Side-chain substitutions in a minibinder against a Vibrio gazogenes protein

The target is the aldehyde-activating protein of Vibrio gazogenes.

Target sequence: MNHFQGSCLCDSVRYELSGELQKFFLCHCQRCRKDTGSAHAANLFVKPVSFKWLSGADMVKTYHHPDSRHVKSFCQNCGSAVPTVIDSMMVLLPAGSLNSELPHKPDANIFIDSQASWSKNSGDLPSFAQLPE

Starting binder sequence: QYRFPFSSKKGIEGELVVQRQAKNRYVMYFKKDGVQELVAAWELDENTNTVSGNLLSFDGEPLKFSVKVDADIDELEMSKIIVKLFKEFIDN

A model of the two together, with the target as the first chain:
Amino acid sequence: MNHFQGSCLCDSVRYELSGELQKFFLCHCQRCRKDTGSAHAANLFVKPVSFKWLSGADMVKTYHHPDSRHVKSFCQNCGSAVPTVIDSMMVLLPAGSLNSELPHKPDANIFIDSQASWSKNSGDLPSFAQLPE
Amino acid sequence: QYRFPFSSKKGIEGELVVQRQAKNRYVMYFKKDGVQELVAAWELDENTNTVSGNLLSFDGEPLKFSVKVDADIDELEMSKIIVKLFKEFIDN
């Protein structure tokens, strides 16, 4: 039994999820890159026992991609991703929306053949603790 | 999208809220005191006229269900079926 708590960027939407973590994937497909505006999505797939919007349920909007089963939920005020109920018994949880500890590491990179060329070898980049000088 | 008053034999009172997640895919929340808790998720298969999914209890295991519906069932009538199933599940 895993317990997750998180929120959108502006804190208007807050959630709580209890359930069984099934998989944690970093998805590099084009839809996930467009969805996040980033190199990949970081998604937890959780079989829920309890899922609650603690606040801001009315602020949640859901986009349905017309040519696929891709679905995105986000706060209409700040735009940041929040969980989506997918299929009849799975919650897709954006790892970046978590406020609670996540001890589990990603299980795999998926759709790596669709990886953005600019994100390859990011581990070779210089690292700064704060903004570079 | 649709709201239903809810009262159980165990004294649980609040409101059920049905929302469409995608074409033929729906979720239902139990709303009380500003909190919405997921209590059902289901899908309509238009080829077989079947509604199937899961009910969640507030503290128990999910219950799978599958029911045949009329070919022209609308969202309101489908939602009423799920509300009835959920009440029966909770009152059990």
């Amino acid at each position: 039994m895993n317990h997750f708590q998180g929120s959108c960027l502006c804190d208007s939407v807050r959630y709580e999820l209890s359930g069984e973590l099934q998989k944690f994937f970093l998805c590099h497909c084009q839809r996930c890159r467009k969805d996040t505006g980033s190199a990949h999505a970081a998604n937890l797939f959780v079989k829920p026992v309890s899922f609650k919007w603690l606040s801001g349920a009315d602020m949640v909007k859901t986009y349905h991609h017309p040519d696929s089963r891709h679905v995105k939920s986000f706060c209409q005020n700040c735009g940041s991703a929040v969980p989506t109920v997918i299929d009849s018994m799975m919650v897709l949880l954006p790892a970046g929306s978590l406020n609670s500890e996540l001890p589990h590491k990603p299980d795999a990179n998926i759709f790596i053949d669709s990886q953005a060329s600019w994100s390859k070898n990011s581990g070779d980049l210089p690292s700064f603790a704060q903004l570079p000088e | 999208q649709y709201r239903f008053p809810f009262s159980s034999k165990k004294g649980i009172e609040g409101e059920l809220v049905v929302q469409r997640q995608a074409k033929n895919r729906y979720v239902m929340y139990f709303k009380k005191d500003g909190v919405q808790e997921l209590v059902a998720a289901w899908e309509l298969d238009e080829n077989t006229n079947t509604v199937s999914g899961n009910l969640l209890s507030f503290d128990g295991e999910p219950l799978k269900f599958s029911v045949k519906v009329d070919a022209d069932i609308d969202e309101l009538e489908m939602s009423k079926i799920i509300v009835k199933l959920f009440k029966e599940f909770i009152d059990n």

All structures and binding effects described here are computed, and none has been measured.

The first mutant, Glu37→Trp, is predicted to be a large setback. Binder residue 37 lies in the fourth strand, and both side chains rest against target Lys52. The loss probably reflects chemistry, since glutamate complements the positive lysine and a bulky, neutral indole does not. The starting design remains the parent.

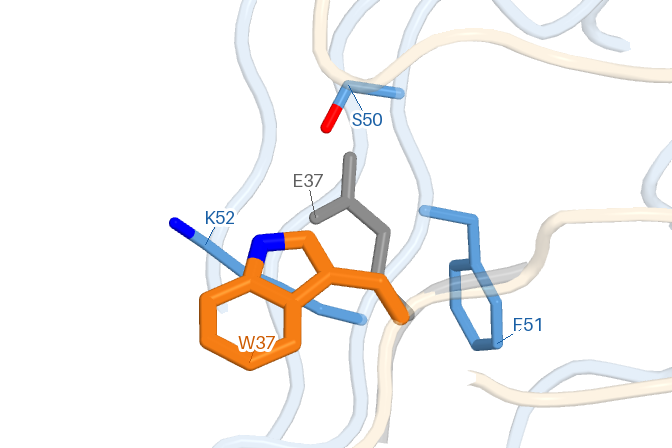
Glu37→Trp beside target Ser50, Phe51 and Lys52, with the old side chain gray, the new one orange and target residues blue. Here and below, any dashes link polar atoms that lie close in one sampled model; a bond that most other predictions lack is treated as absent in the text.

With Leu56→Asn, predicted binding suffers. Leucine, in the binder's fifth strand, grazes target Pro48 and Val49, whereas asparagine grazes only Val49. Binder Asn54 also loses contact with target Met89. A polar amide seems a poor match for this nonpolar patch.

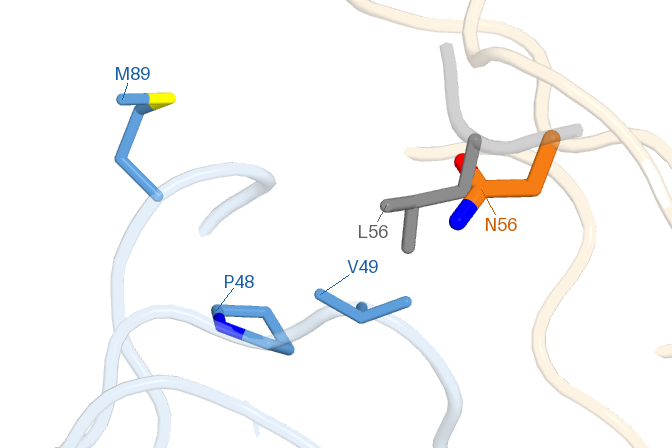
Leu56→Asn with target Pro48, Val49 and Met89.

When Lys32→Glu and Asp59→Glu are made together, the modelled association improves. Position 32, in the third strand, has no lasting contact with the target before or after, and the longer loop residue Glu59 only brushes target Val49. Elsewhere, binder Leu38 gains contact with target Met89 while binder Ala41 leaves target Ser88. These small shifts do not clearly explain the gain, and neither substitution can be credited alone. This mutant becomes the parent.

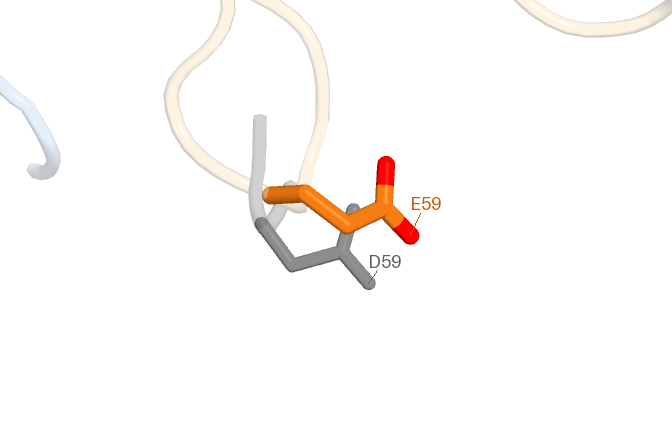
Asp59→Glu, with no target residue near enough to be drawn.

The mutant carrying Gln21→Arg and Glu43→Asp shows greatly reduced binding in the prediction. Gln21, in the second strand, lightly touches target Thr62, Thr84 and Val85. Arginine hydrogen-bonds to Thr62 and makes a backbone hydrogen bond to target His64, while Asp43, in the fourth strand, newly grazes target Ser88. However, binder Leu38 loses target Met89. The added hydrogen bonds do not rescue the pair, and the responsible substitution is uncertain.

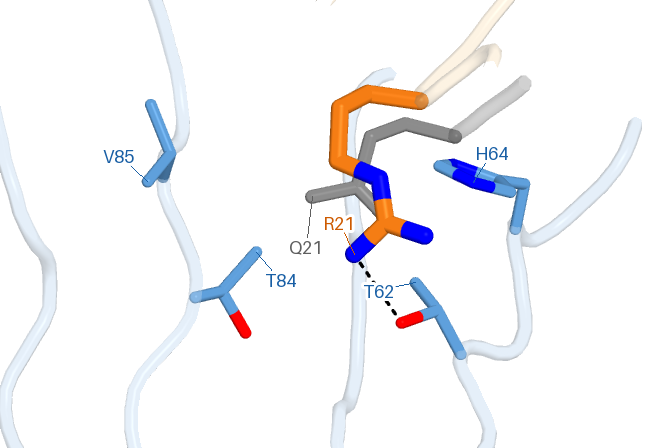
Gln21→Arg with target Thr62, His64, Thr84 and Val85.

If Leu38→Val is built into the parent, the target is expected to find it a much looser partner. Position 38, in the fourth strand, keeps its backbone hydrogen bond to target Phe51 and its contacts with Phe51 and Val85, but the shorter valine no longer reaches Met89. Binder Val27, Tyr29 and Val35 also lose contact with target Val85, Phe51 and Leu54, respectively. Leucine's length apparently fills a hydrophobic space on which the neighbouring packing depends.

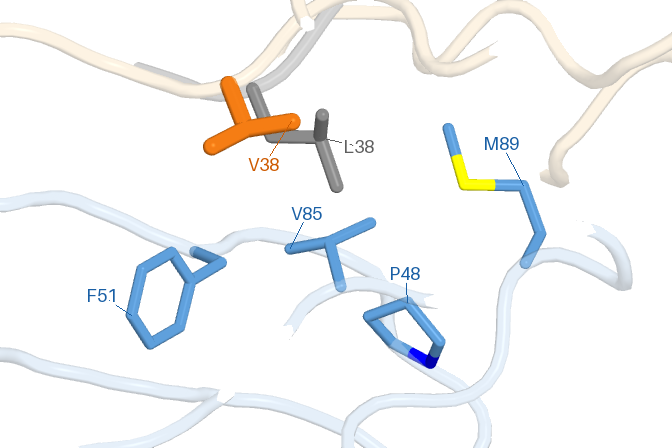
Leu38→Val with target Pro48, Phe51, Val85 and Met89.

Asn54→His is a predicted setback. In the fifth strand, histidine keeps asparagine's contact with target Met89 and adds a hydrogen bond to target Ser88, but binder Leu38 loses Met89. The larger ring may disturb the packing around the methionine by more than the new bond repays.

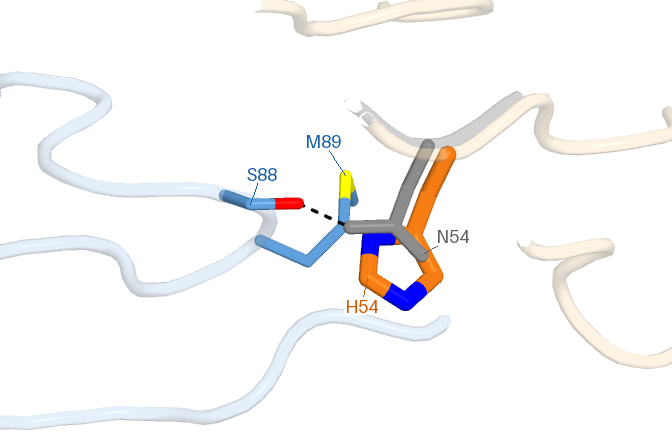
Asn54→His with target Ser88 and Met89.

For Arg25→Ser with Val27→Gln, both in the third strand, computed binding weakens. Serine gives up arginine's light contacts with target His64, Val85, Ile86 and Asp87. Glutamine stays against Val85 and hydrogen-bonds to its backbone, but binder Tyr29 loses its contact with target Phe51 and its hydrogen bond to target Trp53, and binder Leu38 loses target Met89. Shortening one side chain or placing a polar group among hydrophobic ones could each account for the result.

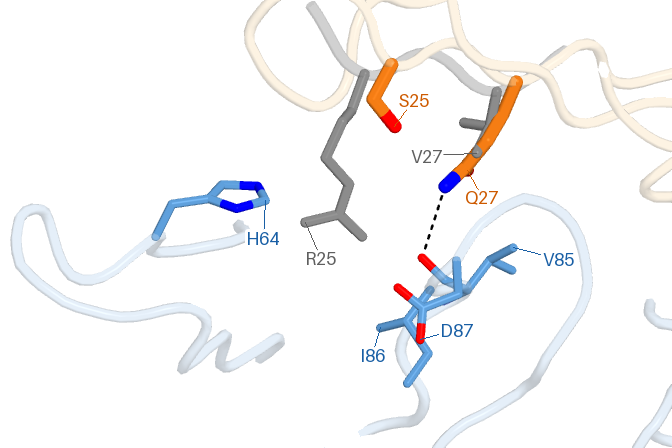
Arg25→Ser and Val27→Gln with target His64, Val85, Ile86 and Asp87.

With Gln36→Lys and Glu43→Gln in the fourth strand, the modelled association deteriorates. Lys36 retains the backbone hydrogen bond to target Trp53 and the contacts with Trp53 and Ala57, and adds a salt bridge to target Asp58. Neither residue at position 43 holds a contact, and binder Tyr29 slips from target Phe51. Both substitutions make the binder more positive, but their effects cannot be separated. The new salt bridge does not ensure a net gain.

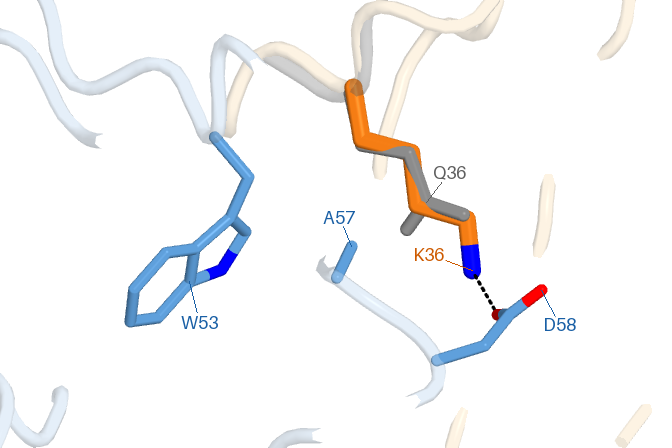
Gln36→Lys with target Trp53, Ala57 and Asp58.

The mutant combining Gln21→Thr and Tyr29→Met shows sharply reduced predicted binding. Thr21 trades glutamine's light contacts for a backbone hydrogen bond to target His64, which binder Ala22 no longer touches. In the third strand, Tyr29 lies against target Phe51 and Trp53 and hydrogen-bonds to Trp53, whereas methionine keeps only the Phe51 contact. Losing the ring and its hydroxyl is a plausible cause, although threonine may contribute.

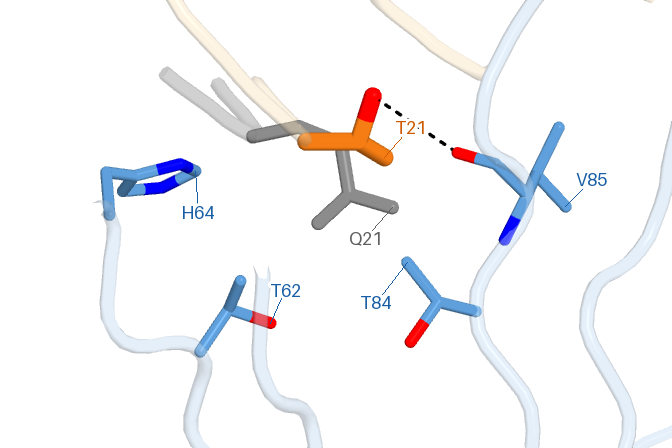
Gln21→Thr with target Thr62, His64, Thr84 and Val85.

With Arg25→Asn alone, the binder is expected to be a looser partner. Like serine, asparagine fails to keep arginine's glancing contacts with target His64 and Val85 through Asp87, and binder Leu38 again loses target Met89. Both results suggest that a long side chain is useful here, even when its contacts are light.

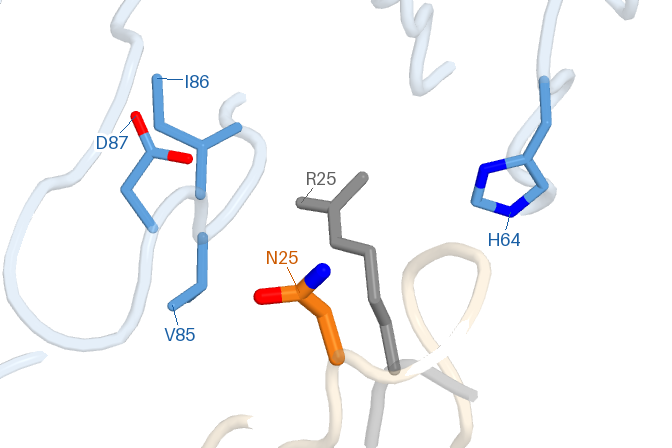
Arg25→Asn with target His64, Val85, Ile86 and Asp87.

Gln21→Thr together with Val35→Trp is a large predicted setback. Thr21 again makes its backbone hydrogen bond to target His64 as binder Ala22 loses that residue. Trp35, in the fourth strand, touches target Lys52 and Leu54 just as valine does, so its bulk brings no new partner, and binder Leu38 parts from target Met89. Because threonine appears in both this pair and the earlier one, the blame cannot be fixed on tryptophan.

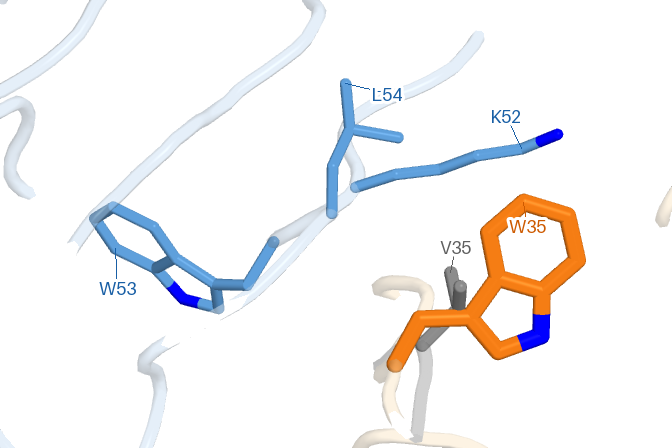
Val35→Trp with target Lys52, Trp53 and Leu54.

With Glu37→Phe, predicted binding suffers severely. Phenylalanine still lies against target Lys52, but the adjacent binder Gln36 loses its packing with target Trp53. Two aromatic replacements have now fared alike, which supports a preference for an acidic or less bulky side chain beside the lysine.

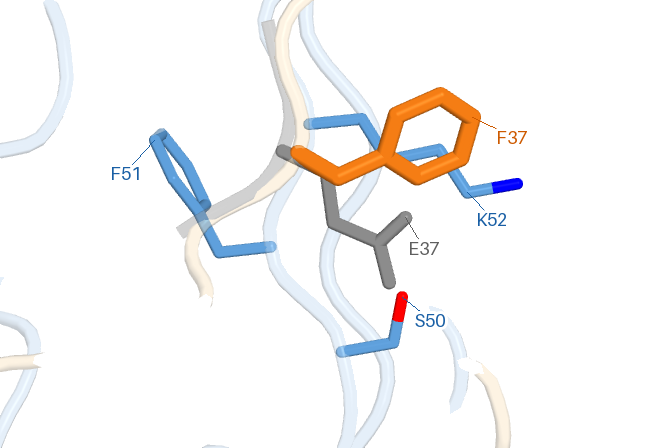
Glu37→Phe with target Ser50, Phe51 and Lys52.

With Ala41→Leu, the modelled association deteriorates greatly. Both side chains contact target Met89 from the fourth strand, but with leucine present, binder Leu38 no longer does. The likely explanation is crowding: a small residue at position 41 leaves room for its neighbour to reach the methionine.

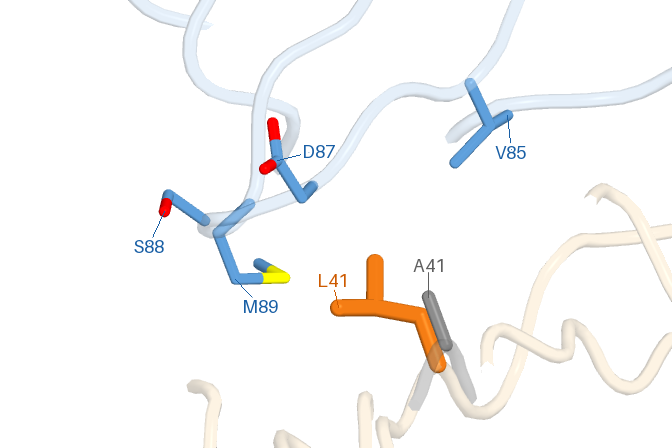
Ala41→Leu with target Val85, Asp87, Ser88 and Met89.

The Pro62→Leu mutant shows improved binding in the prediction. Proline, in the sixth strand, has no stable target contact in the parent, whereas leucine reaches target Met89. Binder Gln21 and Asn54 gain hydrogen bonds to the backbones of target Val85 and Ser88, respectively, and binder Ala41 regains Ser88. Leucine probably adds hydrophobic cover to the methionine without displacing Leu38, and it may also suit a strand better than proline does. This mutant becomes the parent, carrying Glu32 and Glu59 with it.

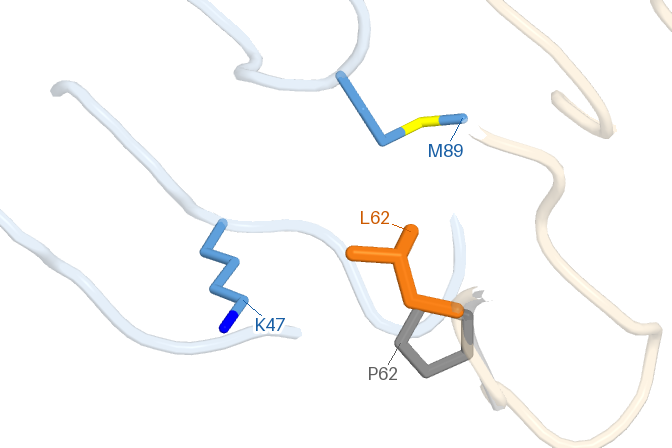
Pro62→Leu with target Lys47 and Met89.

If Val35→Ile and Leu56→Trp are introduced, the target is expected to find the binder a far looser partner. Ile35 keeps valine's contacts with target Lys52 and Leu54. In this parent, Leu56 sits against target Pro48, Val49 and Met89, and tryptophan retains these while hydrogen-bonding to the Pro48 backbone. Yet binder Leu38 and Ala41 both lose Met89, and binder Gln21 loses its bond to target Val85. Crowding by the indole is plausible, but an effect of isoleucine is not excluded.

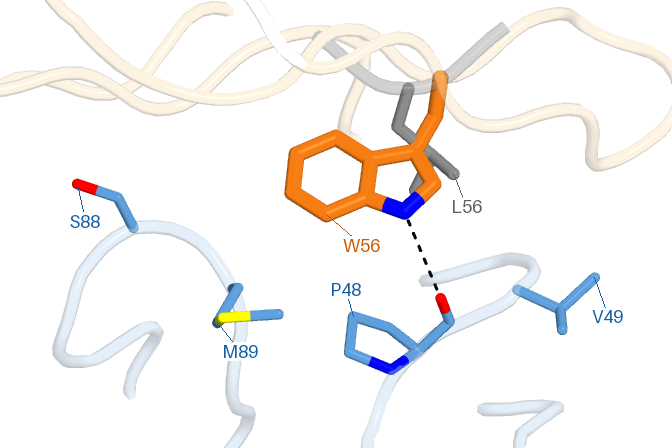
Leu56→Trp with target Pro48, Val49, Ser88 and Met89.

Gln21→Ser is predicted to be a roughly neutral change. Glutamine's hydrogen bond to the backbone of target Val85 gives way to a backbone hydrogen bond to target His64, and the exchange appears about even. The parent is retained.

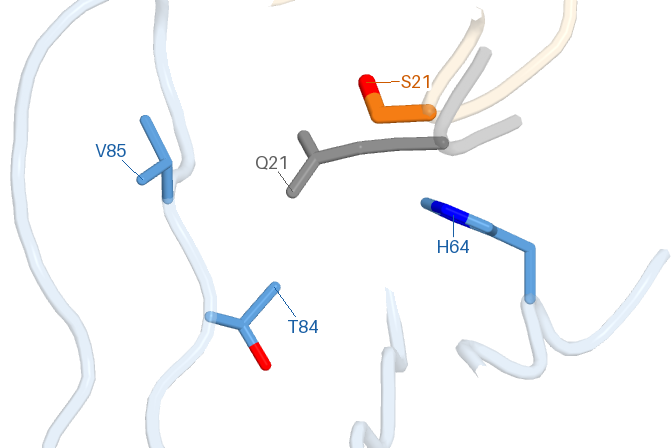
Gln21→Ser with target His64, Thr84 and Val85.

The best design therefore carries Lys32→Glu, Asp59→Glu and Pro62→Leu. It is predicted to bind far better than the starting design, and its interface is modelled with confidence.

Final binder sequence: QYRFPFSSKKGIEGELVVQRQAKNRYVMYFKEDGVQELVAAWELDENTNTVSGNLLSFEGELLKFSVKVDADIDELEMSKIIVKLFKEFIDN

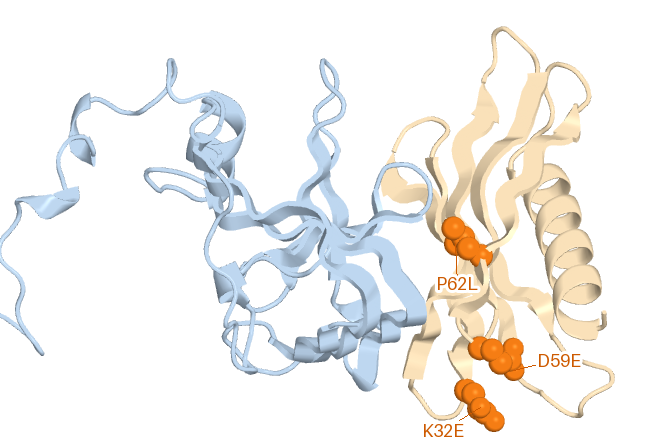
The final complex, with the target pale blue, the binder pale orange and side chains that differ from the start as orange spheres.

The predictions favor a binder that pairs its fourth strand with the target, through backbone hydrogen bonds from Gln36 to target Trp53 and from Leu38 to target Phe51. Around this pairing they favor leucine's reach at position 38. Tyr29 against target Phe51 and Trp53, Val27 against target Val85, and Val35 against target Lys52 and Leu54 also carry the interface, although these were changed only in pairs. Target Met89 is best enclosed by leucines at binder positions 38, 56 and 62, with a small Ala41 and a compact, polar Asn54 beside them.

At the edges, the predictions favor an acidic Glu37 by target Lys52, a long Arg25, and glutamine or serine at position 21. Glu43 is worth keeping, since in the final model it forms a salt bridge with target Arg69, which also lies close to the like-charged binder Arg25. Glu32 and Glu59 are supported only as a pair. The changes to avoid are aromatic rings at position 37, shorter side chains at 25 or 38, a polar amide at 56, and added bulk that pushes Leu38 away from target Met89. A new hydrogen bond or salt bridge is not expected to help when it comes at the cost of this hydrophobic packing.